The target was a looped-hinge helix DNA binding domain of the AbrB family, from Mesotoga.

Target sequence: MSTRLLRPTERGQITIPKEARDKLKITPDSRFKVSVEGDKIIYQLVSPFDMIVKEFQKEAEARGYTKEELENELEKVRKKLFKEIYDESDD

Starting antibody Fv, numbered sequentially along each chain: VH: EVQLVQSGAEVKKPGASVKVSCKASGYNFSFYYMSWVRQAPGQRLEWMGYINSINGRTKYNEKFTGRVTITRDTSASTAYMELSSLRSEDTAVYYCARDAFPFGFLLGGAFAYWGQGTLVTVSS VL: DIQMTQSPSSLSASVGDRVTITCRASQDISNNLNWYQQKPGKAPKLLLYYASRLESGVPSRFSGSGSGTDYTLTISSLQPEDFATYFCQQSYSRRYTFGGGTKVEIK

Predicted structure:
């Protein structure tokens, strides 16, 4: 991937280059952790596994499930996530 | 806030096709199955199929196999349902519906969020 | 497919009445039963899931019970806004099926 110069808008917006979006499989649902180190702004893509587990916990807690109830399901959730994201299955 | 906004009503002739869109917002679109459910006037709800938004895999109700195609565009957070070879019996309100939990964890098929519905009228 | 049979198909009741609607599945569905409310011209609204768990924001006058093949939705004190059609849906099989509905009319 070649080095590119990007120009921010007046509101500080920068478009992630298409090549980077394709390589990292970035979608509108993608999330980044942002930090500043010297003259660098670092955007780190959050793992989809961690994001999905967090979303699952949020929906379950909103509906009254306890953390203990969810812990009993976490191994099933992680196995199913791998299948849903990476494996092709006949369901 | 979760929203599912569907495309507008359609009038079709027998033999035509219709494609209904469902634009999602307020949640991580790729993390949830999207189902399509229809309701003919005065009739019960009928599940048509779903799509896995990450990998695009579908499951269809066999009643509609060969006529229904469910797709999605993850960059637009939009699901689509296309029904071909329309008949007058296909006159119905068509809904998109999202599961309560990501990937149907715990309770697959509990439809917590629904689009406003799209009326498709098939008349000669 | 799993057949879902609701009864009654319609009923009339007064504000304040206790209303009971039943749903029978053609096989054991192990509490994988959801209840919806639908008002004319509106999308369905999820009321209960997993037979008895109340969806967020749903009034506590709605309750569910049952197991195996036989399930019940109860409205403990009917309110004017509860005029609607209620239907069950099994989610035991990924071939989801819905009941025929129960229309609740308020006198």
């Amino acid at each position: 991937m070649s080095t590119r110069l990007l120009r921010p808008t007046e509101r500080g917006q920068i478009t992630i280059p298409k090549e980077a979006r394709d390589k990292l499989k970035i979608t509108p649902d993608s999330r980044f952790k942002v930090s500043v180190e010297g003259d660098k702004i670092i955007y780190q893509l959050v793992s989809p596994f961690d994001m999905i587990v967090k979303e699952f916990q949020k929906e379950a807690e909103a509906r009254g499930y306890t953390k203990e109830e969810l812990e009993n399901e976490l191994e099933k959730v992680r196995k199913k996530l791998f299948k849903e994201i990476y494996d092709e299955s006949d369901d | 806030e979760v929203q599912l906004v569907q495309s507008g009503a359609e009038v079709k002739k027998p033999g035509a096709s219709v494609k209904v869109s469902c634009k999602a917002s307020g949640y991580n679109f790729s993390f949830y199955y999207m189902s399509w459910v229809r309701q003919a006037p005065g009739q019960r709800l009928e599940w048509m199929g779903y799509i896995n938004s990450i990998n695009g895999r579908t499951k269809y109700n066999e009643k509609f196999t060969g006529r229904v195609t469910i797709t999605r565009d993850t960059s637009a957070s939009t699901a689509y349902m296309e029904l071909s070879s329309l008949r007058s019996e296909d006159t119905a309100v068509y809904y998109c519906a999202r599961d309560a939990f990501p990937f149907g964890f715990l309770l697959g098929g509990a439809f917590a969020y629904w689009g406003q519905g799209t009326l498709v009228t098939v008349s000669s | 497919d799993i057949q879902m049979t609701q009864s009654p198909s319609s009923l009339s009741a007064s504000v304040g009445d206790r209303v009971t609607i039943t749903c029978r599945a053609s096989q054991d569905i192990s509490n994988n039963l959801n209840w919806y409310q639908q008002k004319p011209g509106k999308a369905p609204k999820l009321l209960l899931y997993y037979a008895s768990r109340l969806e967020s924001g749903v009034p506590s006058r709605f309750s569910g019970s049952g197991s195996g093949t036989d399930y019940t939705l109860t409205i403990s004190s009917l309110q004017p806004e509860d005029f609607a059609t209620y239907f069950c849906q099994q989610s035991y099989s990924r071939r989801y099926t819905f009941g025929g509905g129960t229309k609740v009319e308020i006198k």

All structures, and all judgements of whether binding rose, fell or held, were computed rather than measured.

The first candidate combined heavy F105W, in CDR-H3, with light Y49D, in the framework. Under this variant, interaction with the target was predicted to be disfavoured. Heavy Phe105 had packed against target Phe56, Val77, Lys80 and Leu81, and light Tyr49 against target Arg63. The candidate could not be placed reliably, so contacts offered no explanation.

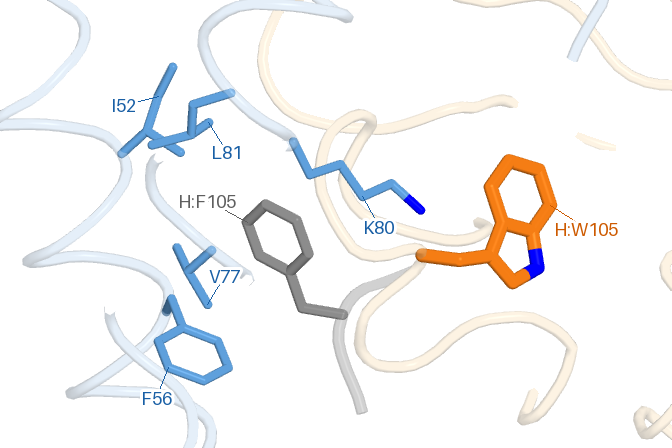
Heavy F105W is laid onto the earlier pose near target Phe56, Val77 and Leu81, with the old side chain gray, the new one orange and target residues blue. Each close-up shows one of several predicted models, with close polar atoms joined by dashes; the text counts only contacts that most of the models share.

Heavy N28S, in CDR-H1, came next with heavy F105L. Per the model, the pair probably boosted affinity, and it became the template. Heavy Ser28 gave up a hydrogen bond to target Glu55, while heavy Leu105 kept the phenylalanine's partners. A smaller hydrophobic side chain evidently sufficed there, though the contacts left the gain unexplained.

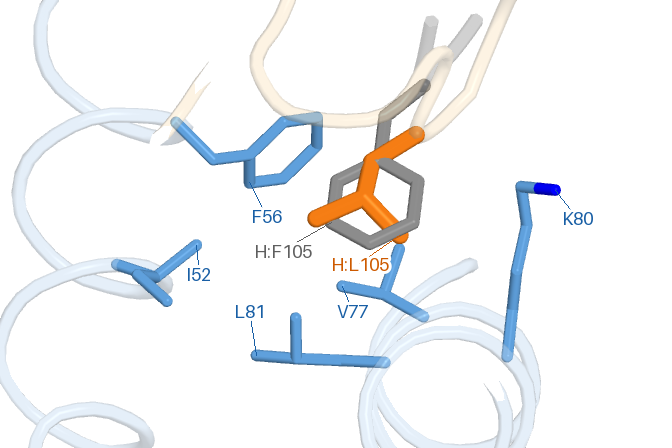
Heavy F105L is shown with target Phe56, Val77, Lys80 and Leu81.

With heavy F31M in CDR-H1 and heavy R57Y in CDR-H2, the template was predicted to remain by far the better binder. Methionine still lay against target Met51, Ile52 and Glu55, but the tyrosine traded a salt bridge with target Asp87 for a hydrogen bond to Asp91. Losing either the aromatic ring or the charge pairing could have been costly.

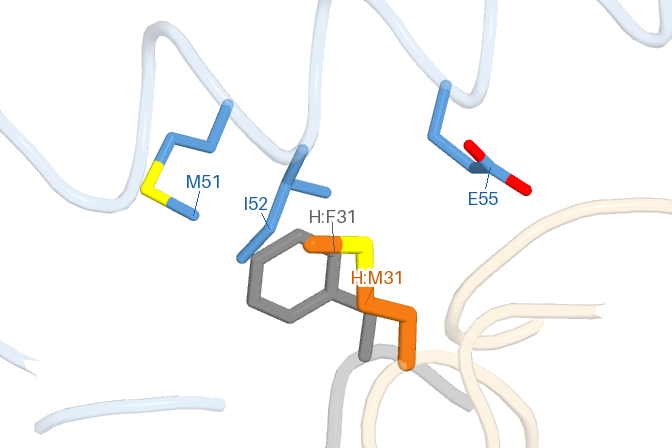
Heavy F31M is shown with target Met51, Ile52 and Glu55.

Under heavy F103P and L105S, both in CDR-H3, the modelled interaction was essentially unaffected, and the template stayed. Heavy Pro103 retained only target Glu84, and heavy Ser105 only target Phe56. New contacts elsewhere, including heavy Phe101 against target Tyr65, may have offset the lost hydrophobic packing.

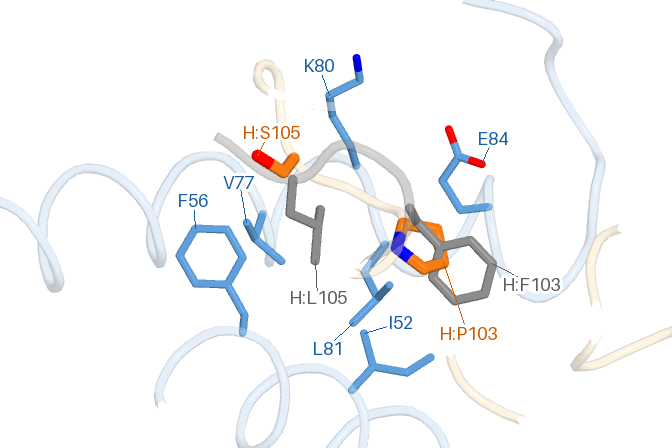
Heavy F103P and L105S are shown with target Ile52, Phe56, Leu81 and Glu84.

Heavy F103L with light R53Y, in CDR-L2, probably lowered affinity, per the model. The leucine preserved packing on target Ile52, Leu81 and Glu84, whereas the tyrosine lost the arginine's hydrogen bond and packing with target Tyr65. That made the light edit the likelier cause, without isolating it.

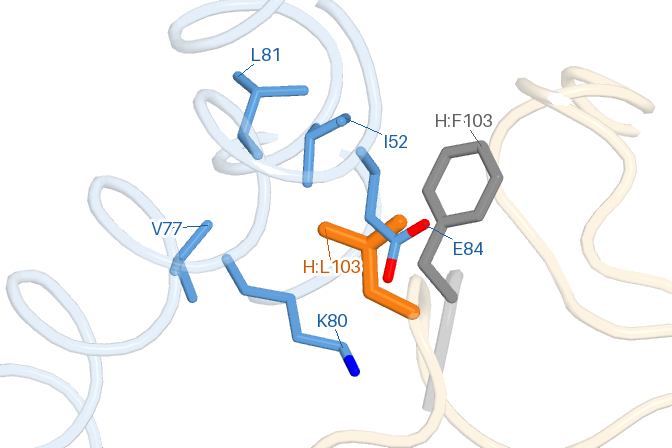
Heavy F103L is shown with target Ile52, Lys80, Leu81 and Glu84.

When heavy Y33N in CDR-H1 accompanied heavy R98G in CDR-H3, the template was predicted to be the better binder. Heavy Tyr33 had hydrogen-bonded to target Glu84, and heavy Arg98 had formed a salt bridge with target Glu59. Neither short replacement held a contact, suggesting that these acids needed partners with reach.

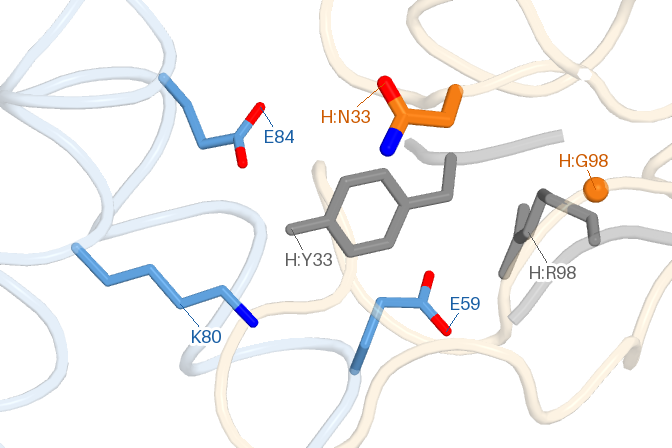
Heavy Y33N and R98G are shown with target Glu59, Lys80 and Glu84.

Under heavy F101L alone, in CDR-H3, the computed interaction was disfavoured. The ring had spanned target Phe56, Glu59, Ala60 and Arg63, but leucine met only Glu55 and Phe56, displacing heavy Pro102 from them. This stretch of helix appeared to need a broad, flat side chain.

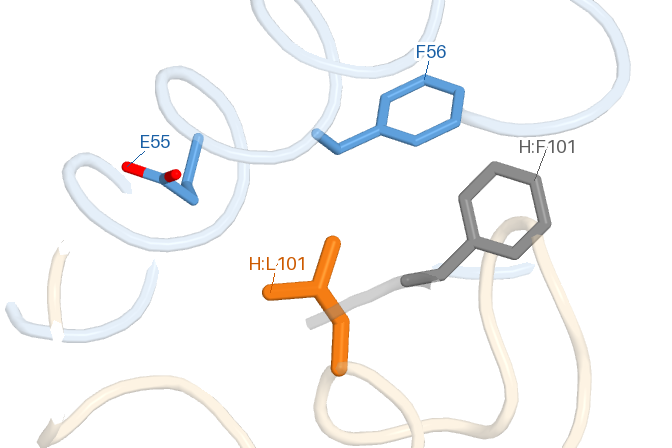
Heavy F101L is shown with target Glu55 and Phe56, the old binder laid onto the new pose.

Per the model, heavy F31Y with light E55P, in CDR-L2, probably reduced affinity. The tyrosine kept target Ile52 and Glu55 but exchanged Met51 for Asp29. The proline removed a salt bridge to target Arg63, a plausible penalty that could not be separated from the effect of the new hydroxyl.

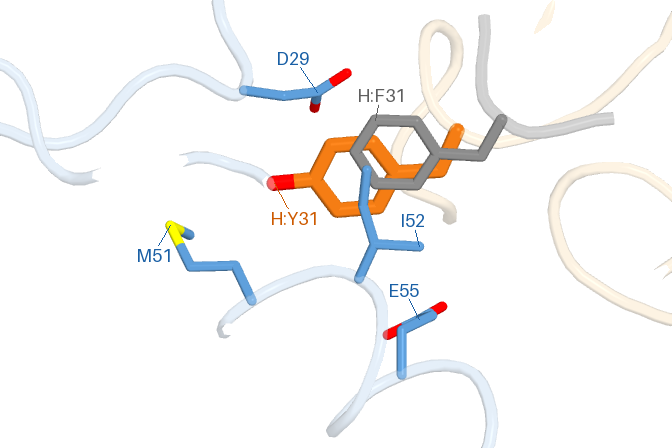
Heavy F31Y is shown with target Asp29, Met51, Ile52 and Glu55.

With heavy I54F in CDR-H2 and heavy A100V in CDR-H3, the template was predicted to be outperformed, and this candidate replaced it. Both original residues had only grazed the target. Heavy Phe54 now packed on target Pro48 and Ile85, and heavy Val100 on target Arg63, so added nonpolar bulk probably filled underused space.

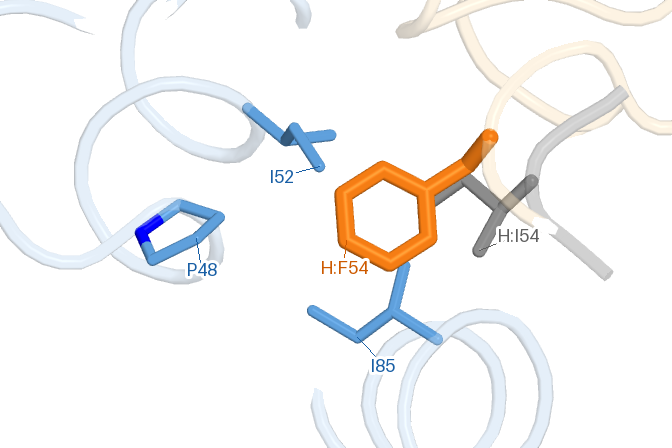
Heavy I54F is shown with target Pro48, Ile52 and Ile85.

Under heavy F101I and F103Y, interaction was expected to be disfavoured. The pose shifted, with heavy Ile101 leaving target Glu59, Ala60 and Tyr65 for Ile52 and Val77. Heavy Tyr103 hydrogen-bonded to target Glu84 but abandoned Ile52, Leu81 and Ile85. The polar gain apparently did not repay the disturbed packing.

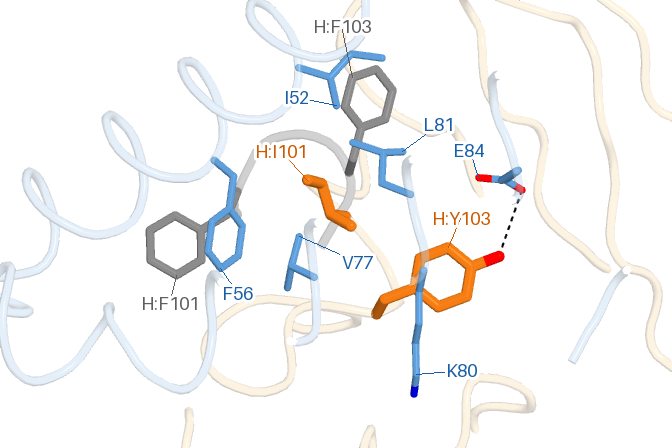
Heavy F101I and F103Y are shown with target Ile52, Phe56, Val77 and Glu84, the old binder laid onto the new pose.

Heavy Y32K, in CDR-H1, probably lowered affinity, according to the model. Tyrosine had packed on target Glu55 and hydrogen-bonded to both Glu55 and Glu59. Lysine formed a salt bridge with Glu55 alone, and the pose moved. Complementary charge seemed a poor substitute for a ring that held its hydroxyl between the acids.

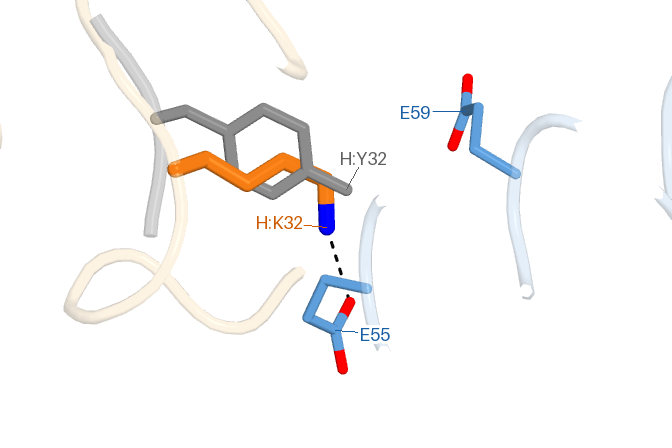
Heavy Y32K is shown with target Glu55 and Glu59.

With heavy N55V in CDR-H2 and light R94N in CDR-L3, the template was outperformed in the prediction, and both edits were carried forward. The valine replaced a hydrogen bond to the backbone of target Glu84 with packing on Ile85. The asparagine made no lasting contact but removed a positive charge near target Lys80. Hydrophobic contact, relieved repulsion or both could have helped.

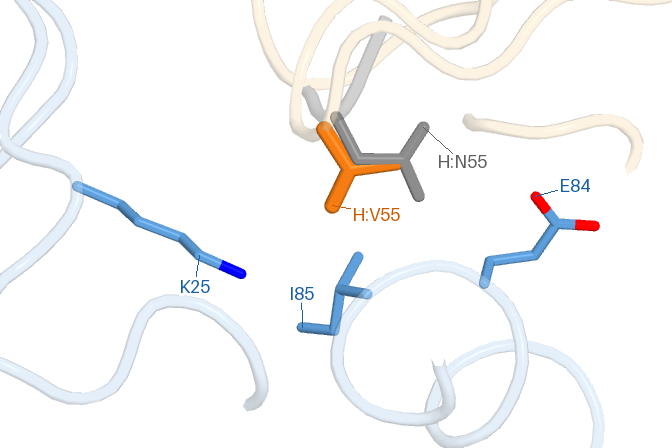
Heavy N55V is shown with target Lys25, Glu84 and Ile85.

Under heavy Y27R and F31N, both in CDR-H1, the modelled interaction was disfavoured. Heavy residue 27 only brushed target Asp29 in either form. Heavy Asn31 gained a hydrogen bond to target Glu55 but lost packing on Asp29, Met51 and Glu55, suggesting that coverage mattered more here than polarity.

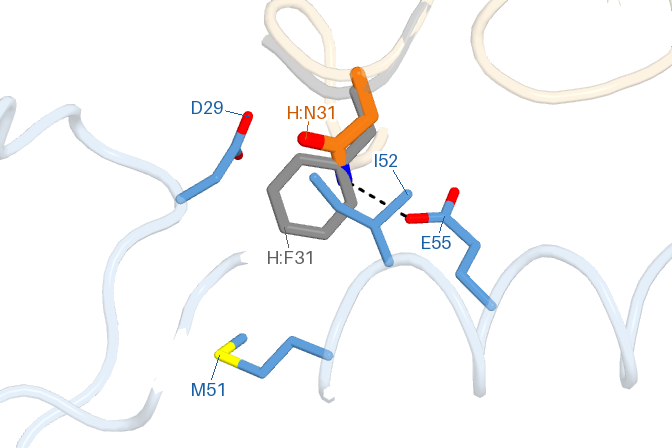
Heavy F31N is shown with target Asp29, Met51, Ile52 and Glu55.

Per the model, heavy F103L on its own probably left affinity about the same, and the template was kept. Leucine retained target Glu84 while losing Ile52, Leu81 and Ile85. The contacts did not explain this tolerance, but the ring was apparently dispensable in this template.

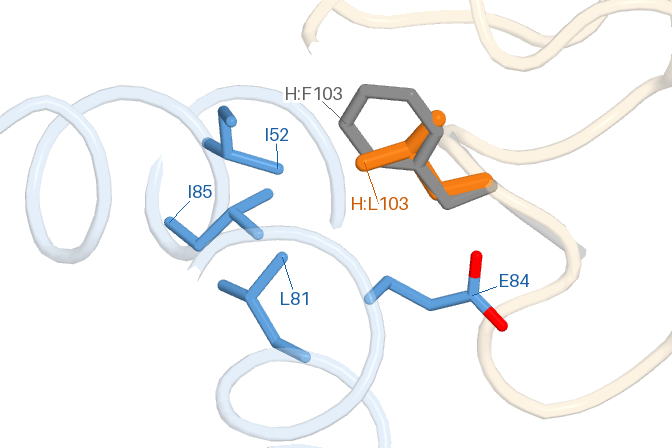
Heavy F103L is shown with target Ile52, Leu81, Glu84 and Ile85.

With heavy F101L and F103P together, the template was predicted to be much the better binder. In a shifted pose, heavy Leu101 left target Glu59, Ala60 and Tyr65 for Val77 and Leu81. Heavy Pro103 made only a backbone hydrogen bond to target Lys80, and heavy Asn52 lost its bonds to target Glu84. Removing both rings probably unseated the loop.

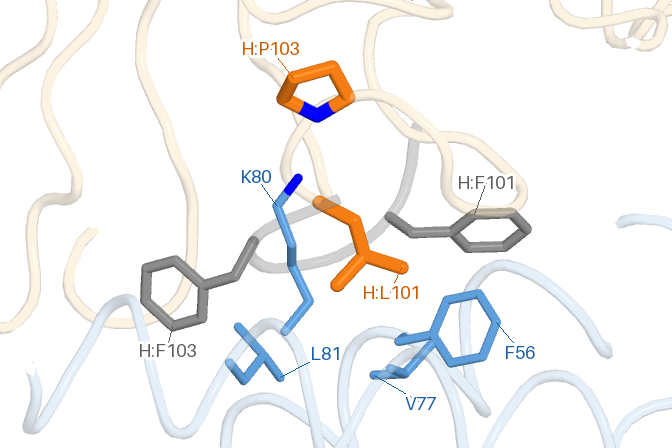
Heavy F101L and F103P are shown with target Phe56, Val77, Lys80 and Leu81, the old binder laid onto the new pose.

Under heavy F31W, interaction was predicted to be favoured, and the candidate became the template. Tryptophan kept target Asp29, Met51, Ile52 and Glu55 and reached Pro48, while heavy Phe54 gained target Lys25 and Thr27. The larger ring probably covered this partly hydrophobic patch more fully.

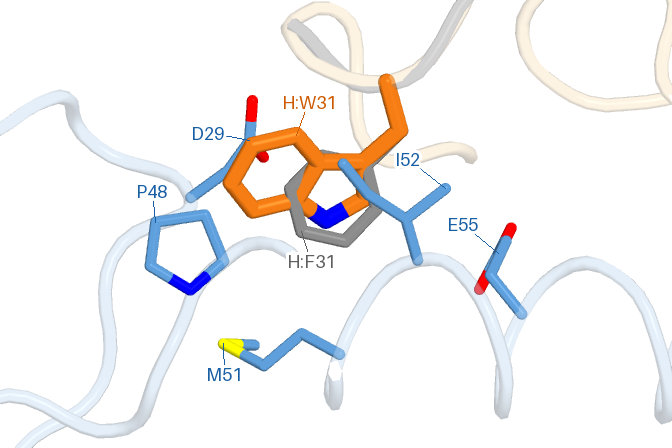
Heavy F31W is shown with target Asp29, Pro48, Met51, Ile52 and Glu55.

Per the model, heavy F103P alone probably lowered affinity sharply. Packing on target Ile52, Leu81 and Ile85 gave way to a glancing contact with Lys80, and heavy Phe54 moved off target Lys25, Thr27 and Pro48. Proline had been tolerated alongside heavy L105S in an earlier template, so its cost seemed to depend on its surroundings.

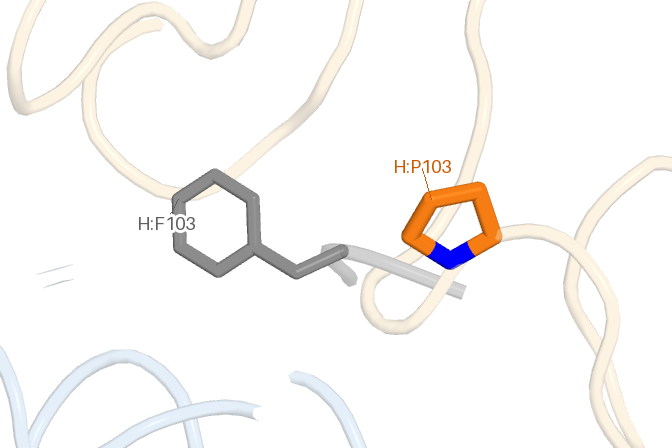
Heavy F103P is shown with the old binder laid onto the new pose and no target residue close enough to draw.

The best design overall carried heavy N28S, F31W, I54F, N55V, A100V and F105L with light R94N. It had a confidently modelled interface and was predicted to bind far better than the starting antibody.

Final sequence: VH: EVQLVQSGAEVKKPGASVKVSCKASGYSFSWYYMSWVRQAPGQRLEWMGYINSFVGRTKYNEKFTGRVTITRDTSASTAYMELSSLRSEDTAVYYCARDVFPFGLLLGGAFAYWGQGTLVTVSS VL: DIQMTQSPSSLSASVGDRVTITCRASQDISNNLNWYQQKPGKAPKLLLYYASRLESGVPSRFSGSGSGTDYTLTISSLQPEDFATYFCQQSYSNRYTFGGGTKVEIK

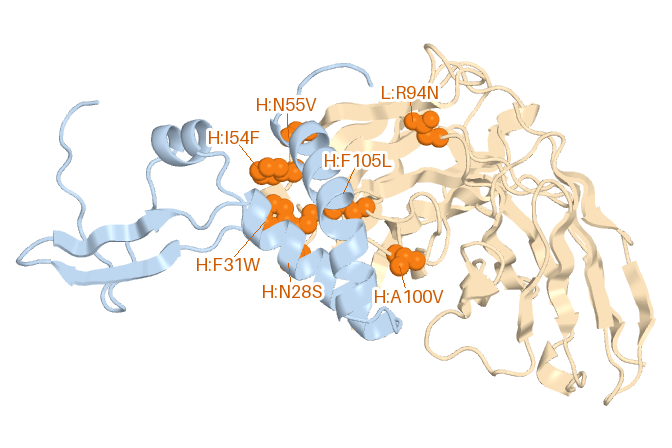
The final complex is shown with the target pale blue, the binder pale orange and side chains that differ from the start as orange spheres.

For this target, the predictions favoured broad nonpolar coverage of the helices. The clearest preferences were tryptophan at heavy 31, over target Pro48, Met51 and Ile52, and phenylalanine at heavy 101, beside target Phe56, Ala60 and Tyr65. Phenylalanine or leucine served at heavy 103, and leucine at heavy 105 covered target Val77 and Leu81. Phenylalanine at heavy 54 and valines at heavy 55 and 100 extended the packing, though each arrived with another edit.

Around this core, the predictions favoured keeping long polar partners: heavy Tyr32 and Arg98 for target Glu55 and Glu59, heavy Tyr33 and Arg57 for target Glu84, light Arg53 for target Tyr65, and light Glu55 for target Arg63. Of these, only heavy Tyr32 was tested alone. They weighed against shrinking heavy 31 or 101, proline at heavy 103 in the later templates, trading ring packing for a lone polar contact and, more tentatively, positive charge near target Lys80.